# Mutating an antibody Fv against a DUF370 protein

The target was a DUF370 domain-containing protein from Bacillota. Its site combined hydrophobic strand residues, an adjoining loop and a helix rich in charged side chains.

Target sequence: MFLSIGNDMAVRDRSIIGIFDLDNTSTSKRTREFLNRAEREGEVIPCDDLPKSFILTAEYGFSRVHLTALNAATLEKRLK

Starting Fv: VH: EVQLVESGGGLVQPGRSLRLSCTASGFTFSLSIMSWVRQAPGKGLEWVAEIEIFGNLRHTEYAESVKGRFTISRDDSKSIVYLQMNSLRTEDTALYYCTRTPLSYVEGKGIFSFYMDVWGKGTTVTVSS VL: DIQMTQSPSSVSASVGDRVTITCRASQSVNSDLNWYQQKPGKAPKLLIYAADNLQSGVPSRFSGSGSGTDFTLTISSLQPEDFASYFCQQTDDYPVTFGGGTKVEME

Predicted complex (target, then binder):
Amino acid sequence: MFLSIGNDMAVRDRSIIGIFDLDNTSTSKRTREFLNRAEREGEVIPCDDLPKSFILTAEYGFSRVHLTALNAATLEKRLK
Amino acid sequence: EVQLVESGGGLVQPGRSLRLSCTASGFTFSLSIMSWVRQAPGKGLEWVAEIEIFGNLRHTEYAESVKGRFTISRDDSKSIVYLQMNSLRTEDTALYYCTRTPLSYVEGKGIFSFYMDVWGKGTTVTVSS
Amino acid sequence: DIQMTQSPSSVSASVGDRVTITCRASQSVNSDLNWYQQKPGKAPKLLIYAADNLQSGVPSRFSGSGSGTDFTLTISSLQPEDFASYFCQQTDDYPVTFGGGTKVEME
């Protein structure tokens, strides 16, 4: 039902459209600009630590970017 | 099944306008980047414009050759992307493809990148006096 | 703008041959490099995304490699349906740019 993403935060598993690695040294300029635009629109939910991945969610009327210090591989295993 | 169907091409004189449509089906339209790519007869591929759609976020980018003349837009209720082409020139003559870059999760690889995984058949625009 | 230089512009090959196509970016595009196949009169088809990730439904004889500025598409054993044009594309920065294409034709 819910995926734990650290910092006592969870996302509804049915709302997840993607789980993506975030590597600051190899993240494209377009990816950074996409995340920056989402942040300016209030669509980013931050984490307390340095983010290692982000999760895109969509549910009726809401789209969000969730930053997380967990790796995408760890999050994928938790969904299984 | 994901499908993109372009329409609105035709023969027009230089300086005139034309509006292309791309009807999308089989995916969540509001969670995609939609693009126009053109190919002049016997030539390579040229990216023209794109519109990023993520919830309320709407971001557009244009090739320098079309800035100020072309406008990309969308109609969420119909799942249609438009390309309004004003002040057409002979060098705009091409086959215009509609393309999708998915934002959705595919195969669990954790890779966020921009690739055009679905292409329409294209619609032909001929600008000739 | 990031220029994509693709070589060779054409190659004549026979069924069963190993074909290698290269793409060079004028500046680093990290791994944001895609490969497309286009047959005459058809729309392009995605083969490889993010340098080396095979798109679903694409035969395993296709592979991609490289990062930064130098990238390679390899067809390990050419099949009759592989005679086509191939384009690389960078998506690291705007404007999105394609290579000039490589035509793979029957010897």
């Amino acid at each position: 039902m819910f995926l734990s993403i650290g910092n006592d935060m969870a996302v509804r598993d049915r709302s997840i459209i993607g789980i993506f690695d975030l590597d600051n040294t190899s993240t494209s300029k377009r990816t950074r600009e996409f995340l920056n635009r989402a942040e300016r629109e209030g669509e980013v939910i931050p984490c307390d630590d340095l983010p290692k991945s982000f999760i895109l969610t969509a549910e009726y009327g809401f789209s969000r970017v969730h930053l997380t210090a967990l790796n995408a591989a760890t999050l994928e295993k938790r969904l299984k | 099944e994901v499908q993109l169907v372009e329409s609105g091409g035709g023969l027009v004189q230089p300086g005139r306008s034309l509006r292309l449509s791309c009807t999308a089906s089989g995916f969540t339209f509001s969670l995609s980047i939609m693009s126009w790519v053109r190919q002049a007869p016997g030539k390579g591929l040229e990216w023209v414009a794109e519109i990023e759609i993520f919830g309320n976020l709407r971001h557009t980018e244009y090739a320098e050759s079309v800035k100020g003349r072309f406008t990309i837009s969308r109609d969420d209720s119909k799942s249609i992307v438009y390309l309004q082409m004003n002040s057409l020139r002979t060098e705009d003559t091409a086959l215009y493809y509609c393309t999708r870059t998915p934002l959705s999760y595919v195969e669990g690889k954790g890779i966020f990148s921009f690739y055009m995984d679905v292409w329409g058949k294209g619609t032909t625009v001929t600008v000739s006096s | 703008d990031i220029q994509m230089t693709q070589s060779p512009s054409s190659v004549s090959a026979s069924v069963g041959d190993r074909v290698t196509i290269t793409c060079r970016a004028s500046q680093s595009v990290n791994s944001d490099l895609n490969w497309y196949q286009q047959k005459p009169g058809k729309a392009p088809k995605l083969l490889i995304y993010a340098a080396d990730n095979l798109q679903s439904g694409v035969p395993s004889r296709f592979s991609g490699s490289g990062s930064g500025t130098d990238f390679t598409l390899t067809i390990s054993s050419l099949q009759p349906e592989d005679f086509a044009s191939y384009f690389c594309q960078q998506t690291d920065d705007y404007p999105v740019t394609f290579g000039g294409g490589t035509k793979v034709e029957m010897e």

Residues are numbered sequentially along each chain, not by an antibody scheme. All structures and binding effects were computed rather than measured.

## Trial 1: Heavy-chain Gly108Arg

The Gly108Arg variant was predicted to bind far worse than the starting design. The CDR-H3 glycine had only grazed target Glu76. Arginine found no steady partner, and heavy-chain Leu31 lost contact with target Ala58. These small changes hardly explained the result, although the loop may have needed glycine's flexibility.

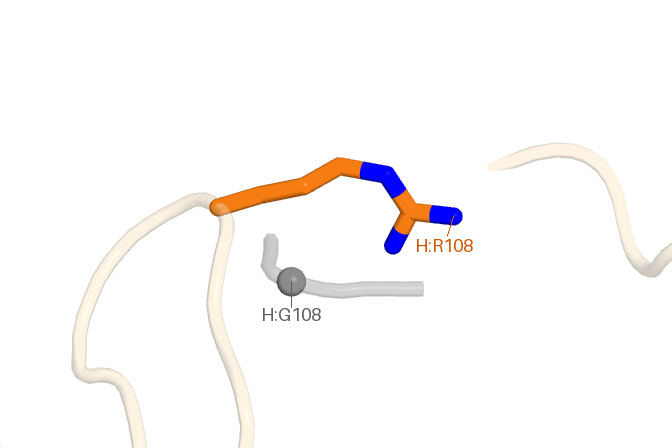
Heavy-chain Gly108Arg, with the old binder laid onto the new pose, the old side chain gray and the new orange; target residues, otherwise blue, are too distant to appear. These views use one predicted model apiece and draw its polar contacts as dashes; only those that persist from model to model count as bonds in the text.

## Trial 2: Light-chain Asp93Gly

Asp93Gly sent predicted binding sharply down from the running best. The CDR-L3 aspartate had formed a salt bridge with target Lys29. The variant could not be placed reliably, so losing that charge pair and loosening the backbone were only possible causes.

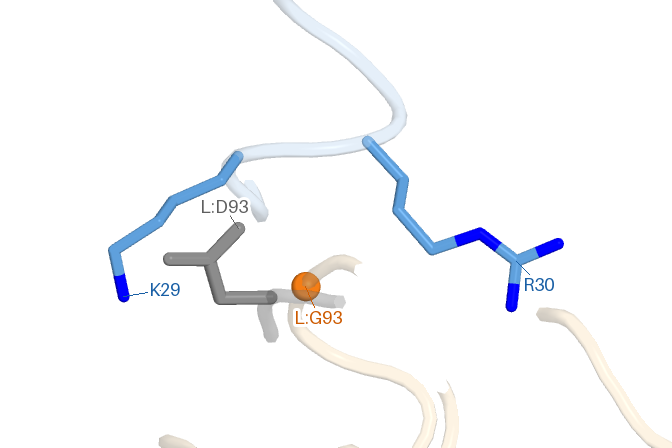
Light-chain Asp93Gly with target Lys29 and Arg30.

## Trial 3: Heavy-chain Leu57Tyr

The computed effect of Leu57Tyr on binding was strongly unfavorable. In CDR-H2, leucine had rested against target Phe34 and Arg37, whereas tyrosine lay against Arg37 and Glu41. Heavy-chain Phe112 also lost target Phe54. Poorer hydrophobic packing may have outweighed contacts gained elsewhere with target Ile19 and Glu43.

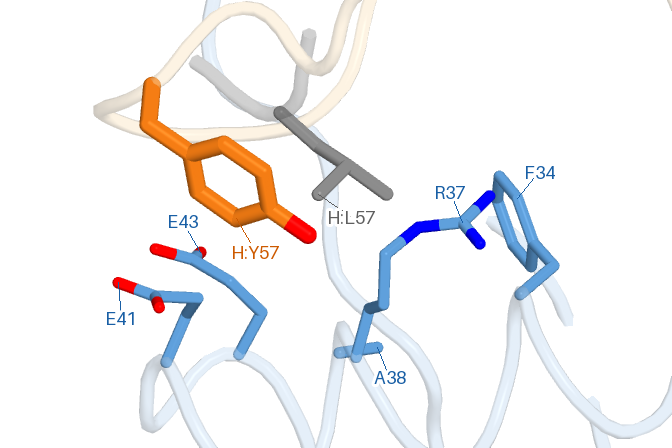
Heavy-chain Leu57Tyr with target Phe34, Arg37, Ala38, Glu41 and Glu43.

## Trial 4: Heavy-chain Glu52Tyr

With Glu52Tyr, modelled binding strength grew, and the variant became the running best. The CDR-H2 glutamate had formed a salt bridge with target Arg37. Tyrosine hydrogen-bonded to that arginine instead and also packed against target Phe34.

Target Arg37 gained a hydrogen bond with heavy-chain His59 and a salt bridge with heavy-chain framework Glu61. Heavy-chain Phe112 reached target Leu56, while heavy-chain Leu31 lost target Ala58. The ring probably helped by adding nonpolar contact while another acid took over the charge pairing.

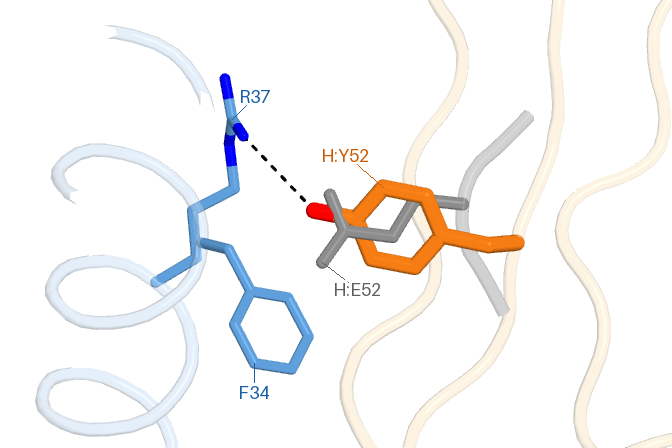
Heavy-chain Glu52Tyr with target Phe34 and Arg37.

## Trial 5: Heavy-chain Phe54Ile

Applied to the new running best, Phe54Ile was predicted to be highly detrimental to binding. The CDR-H2 phenylalanine had nestled among target Phe34, Leu56, Ser63, Arg64 and Val65. Isoleucine met only the target helix, at Phe34, Arg37, Ala38 and Glu41. Backbone hydrogen bonds from heavy-chain Gly55 and Asn56 to target Ser63 and Glu43, respectively, disappeared, suggesting that the shorter, branched residue could not hold the loop in place.

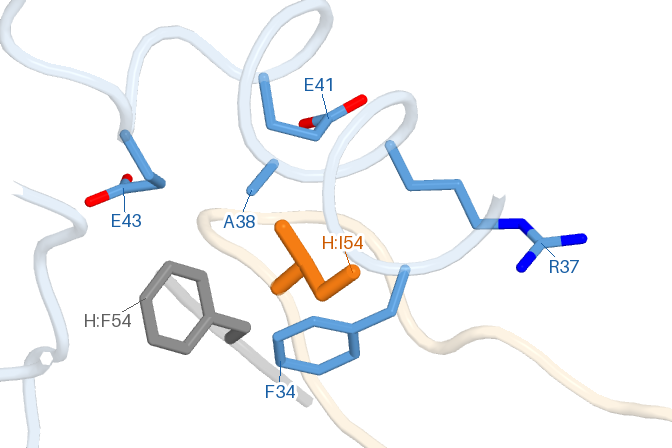
Heavy-chain Phe54Ile, with the old binder laid onto the new pose, beside target Phe34, Arg37, Ala38, Glu41 and Glu43.

## Trial 6: Heavy-chain Phe112Pro

Against the running best, the Phe112Pro variant's predicted binding was far worse. This CDR-H3 phenylalanine had contacted target Phe20, Thr31, Phe34, Phe54 and Leu56. Proline kept only Phe20 and Thr31, apparently too small to fill this largely hydrophobic pocket. Heavy-chain Phe114 also lost target Thr31.

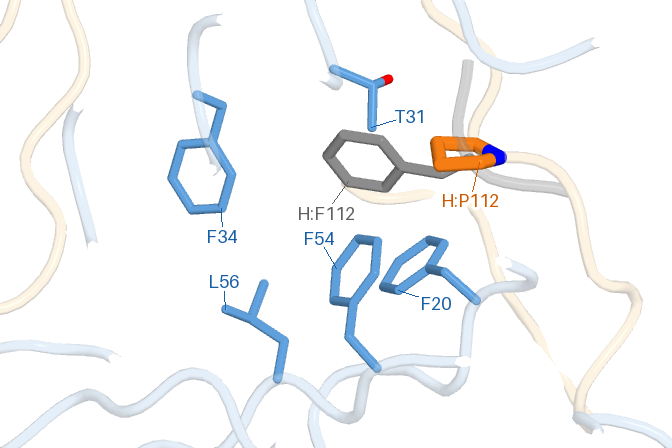
Heavy-chain Phe112Pro with target Phe20, Thr31, Phe34, Phe54 and Leu56.

## Trial 7: Heavy-chain Phe54Tyr

Phe54Tyr took computed binding far below the running best. Tyrosine retained target Phe34, Leu56 and Ser63, added Ile17 and hydrogen-bonded to the backbones of Thr57 and Arg64, but no longer packed against Arg64 or Val65. The new bonds perhaps failed to repay the cost of shifting the ring and removing water from its hydroxyl.

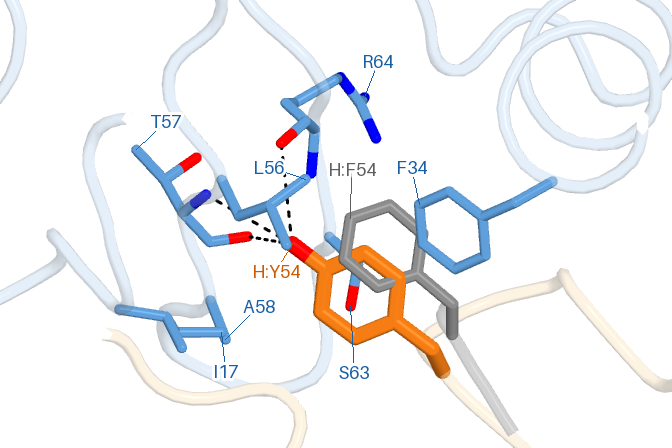
Heavy-chain Phe54Tyr with target Ile17, Phe34, Leu56, Thr57, Ala58, Ser63 and Arg64.

## Trial 8: Heavy-chain Tyr105Asp

The predicted effect of Tyr105Asp on binding was favorable, and it was carried forward alongside Glu52Tyr. In the previous running best, this CDR-H3 tyrosine had simply leaned against target Phe20. Aspartate kept that contact and restored a backbone-to-backbone hydrogen bond with target Ile17, seen in the starting design. The smaller residue may have let the backbone settle, outweighing its proximity to the similarly charged target Glu76.

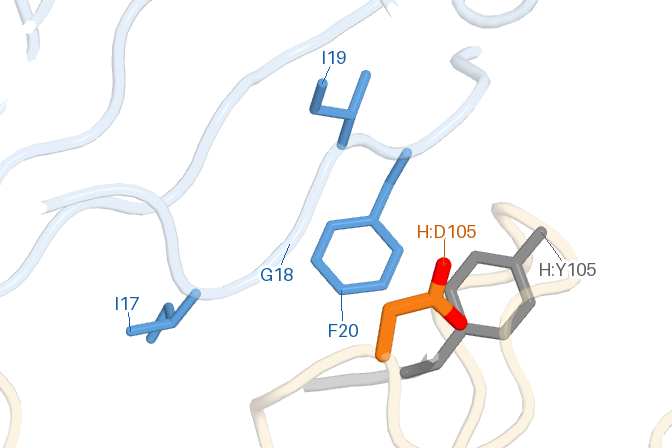
Heavy-chain Tyr105Asp with target Ile17, Gly18, Ile19 and Phe20.

## Trial 9: Light-chain Tyr94Leu

With Tyr94Leu, modelled binding strength stayed about the same, and the mutation was not kept. Both residues at this CDR-L3 position lay against target Arg30, suggesting that an aliphatic surface served about as well as a ring.

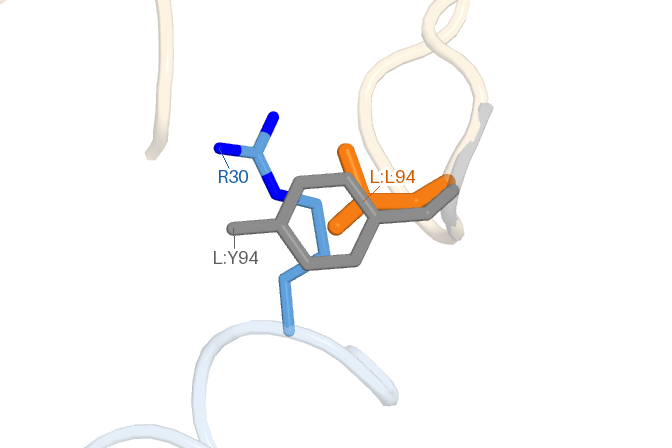
Light-chain Tyr94Leu with target Arg30.

## Trial 10: Light-chain Asp92Gln

Asp92Gln was predicted to be roughly neutral for binding and was not adopted. Glutamine preserved this CDR-L3 position's contact with target Ser28 and its hydrogen bonds to the backbones of target Lys29 and Arg30. Light-chain Asp32 also met target Ser28. Reliance on main-chain bonding probably explained the tolerance.

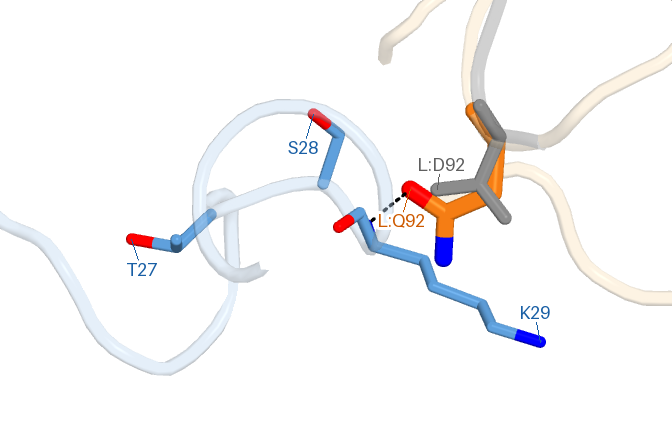
Light-chain Asp92Gln with target Thr27, Ser28 and Lys29.

## Trial 11: Heavy-chain Phe54Pro

The Phe54Pro variant was computed to bind far worse than the running best. Proline gave up the ring's packing and merely brushed target Gly61. Heavy-chain Gly55 and Asn56 lost their original backbone hydrogen bonds, with Asn56 moving to target Phe62 and Ser63. Both the missing ring and proline's constrained backbone could have rearranged the loop.

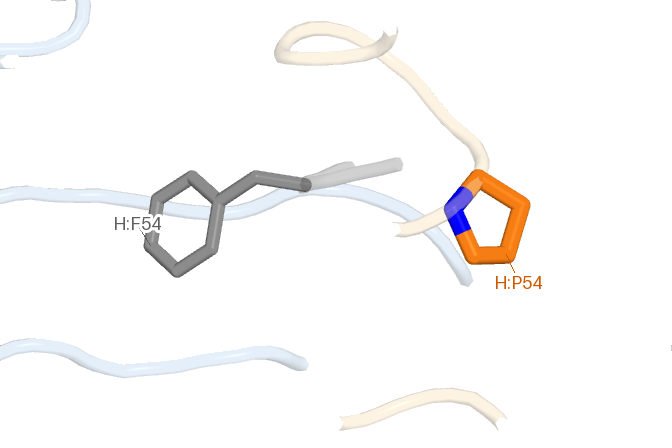
Heavy-chain Phe54Pro, with the old binder laid onto the new pose and no target residue near enough to draw.

## Trial 12: Heavy-chain Asn56Thr

Asn56Thr left predicted binding essentially flat, so the running best stood. Threonine kept the CDR-H2 backbone hydrogen bond to target Glu43 and added hydrogen bonds to target Glu41 and Glu43. Such bonds compete with water, which may explain why they brought no clear gain.

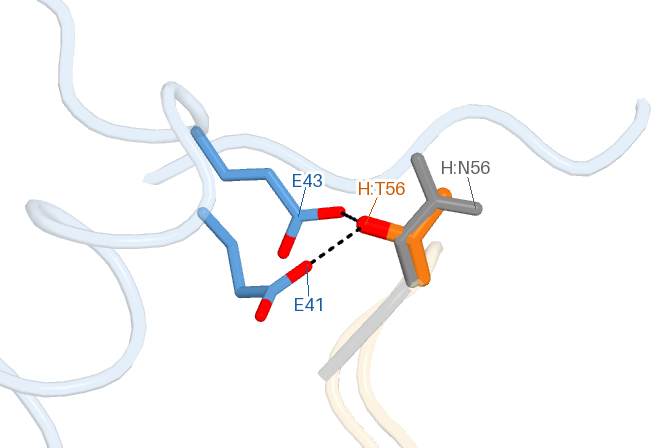
Heavy-chain Asn56Thr with target Glu41 and Glu43.

## Trial 13: Heavy-chain Leu103Asp

The modelled effect of Leu103Asp on binding was strongly unfavorable. The CDR-H3 leucine had made only glancing contact with target Phe20, Phe34 and Leu56. A charge beside this hydrophobic patch was plausibly costly, but the variant's placement was too uncertain to show it.

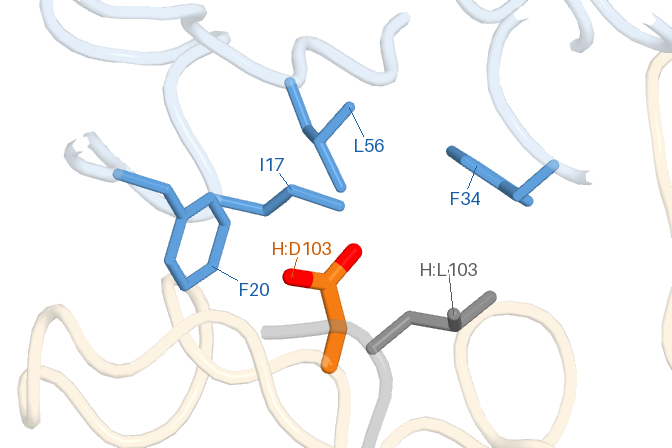
Heavy-chain Leu103Asp, laid onto the earlier design's pose, with target Ile17, Phe20, Phe34 and Leu56.

## Trial 14: Heavy-chain Phe54Tyr

With Phe54Tyr, now in a binder carrying heavy-chain Asp105, predicted binding strength shrank, though less steeply than in trial 7. Tyrosine again traded packing against target Arg64 and Val65 for contact with Ile17 and hydrogen bonds to the target backbone. Heavy-chain Glu61 lost its salt bridge with target Arg37, and heavy-chain Phe112 lost target Leu56. Accommodating the hydroxyl seemed to disturb neighboring contacts.

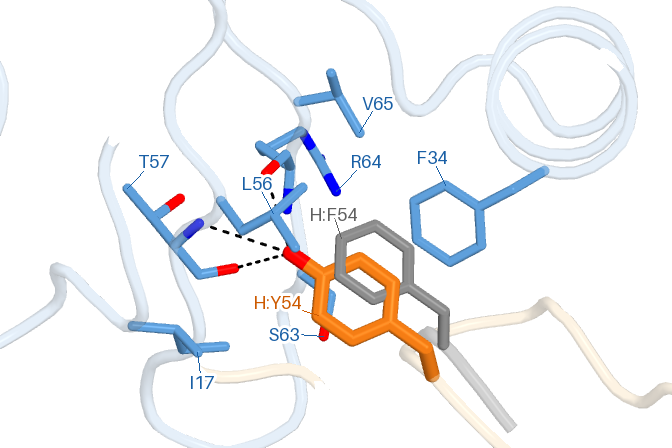
Heavy-chain Phe54Tyr with target Ile17, Phe34, Leu56, Thr57, Ser63, Arg64 and Val65.

## Trial 15: Heavy-chain Phe112Thr

Phe112Thr was predicted to be severely detrimental to binding. Threonine only skimmed target Asp21 and Thr31, and heavy-chain Asp105 lost its contacts with target Ile17 and Phe20. Withdrawing the ring from its pocket apparently unseated more of CDR-H3.

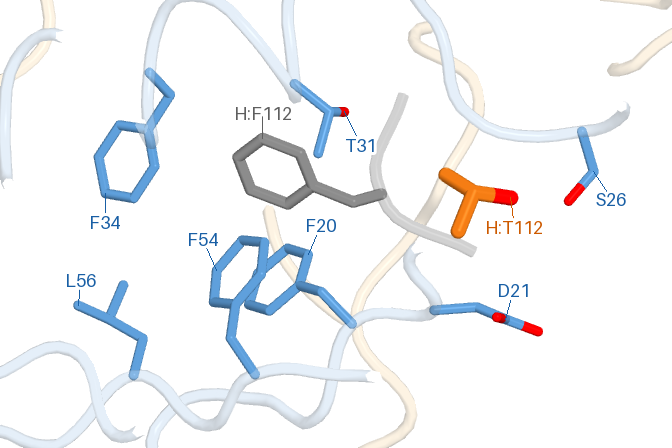
Heavy-chain Phe112Thr with target Phe20, Asp21, Ser26, Thr31, Phe34, Phe54 and Leu56.

## Trial 16: Heavy-chain Phe112Tyr

Compared with the running best, the Phe112Tyr variant was expected to bind far worse. Tyrosine retained target Phe20, Thr31, Phe34 and Phe54, losing only Leu56. That alone scarcely explained so large a drop; burying a hydroxyl without a hydrogen-bond partner may have contributed.

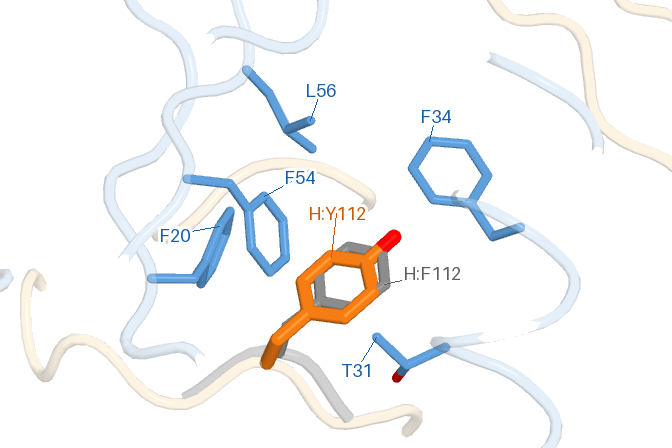
Heavy-chain Phe112Tyr with target Phe20, Thr31, Phe34, Phe54 and Leu56.

## Trial 17: Heavy-chain Phe54Leu

Phe54Leu brought computed binding down from the running best. Leucine touched target Phe34 and Ala38 but missed the strand residues, and heavy-chain Phe112 lost target Leu56. As with isoleucine, hydrophobicity without the ring's reach and shape appeared insufficient.

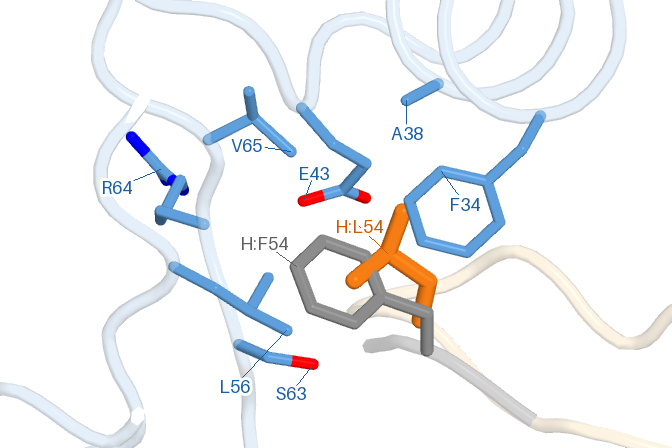
Heavy-chain Phe54Leu with target Phe34, Ala38, Glu43, Leu56, Ser63, Arg64 and Val65.

## What the predictions favored

The best design carried heavy-chain Glu52Tyr/Tyr105Asp. It was predicted to bind far better than the start, with a confidently modelled interface.

Final Fv: VH: EVQLVESGGGLVQPGRSLRLSCTASGFTFSLSIMSWVRQAPGKGLEWVAEIYIFGNLRHTEYAESVKGRFTISRDDSKSIVYLQMNSLRTEDTALYYCTRTPLSDVEGKGIFSFYMDVWGKGTTVTVSS VL: DIQMTQSPSSVSASVGDRVTITCRASQSVNSDLNWYQQKPGKAPKLLIYAADNLQSGVPSRFSGSGSGTDFTLTISSLQPEDFASYFCQQTDDYPVTFGGGTKVEME

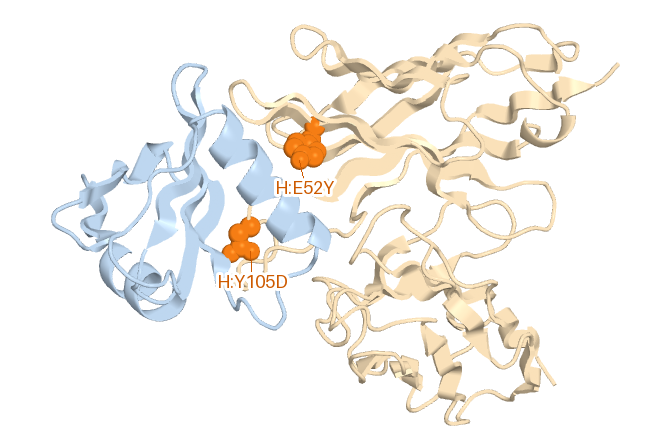
The final complex, with the target pale blue, the binder pale orange and the heavy-chain Glu52Tyr/Tyr105Asp side chains as orange spheres.

The predictions favored phenylalanine at heavy-chain positions 54 and 112, against the hydrophobic surface around target Phe34 and Leu56. They also favored tyrosine at heavy-chain 52, engaging target Phe34 and Arg37 together, and aspartate over tyrosine at heavy-chain 105, whose backbone paired with target Ile17. An acid at light-chain 93 suited target Lys29. Light-chain 92 and 94 and heavy-chain 56 each tolerated a replacement that preserved their contacts.

The changes to avoid were tyrosine at heavy-chain 57, aspartate at heavy-chain 103, arginine at heavy-chain 108 and glycine at light-chain 93. Most consistently, the predictions disfavored shrinking either anchoring phenylalanine or adding a hydroxyl to its ring.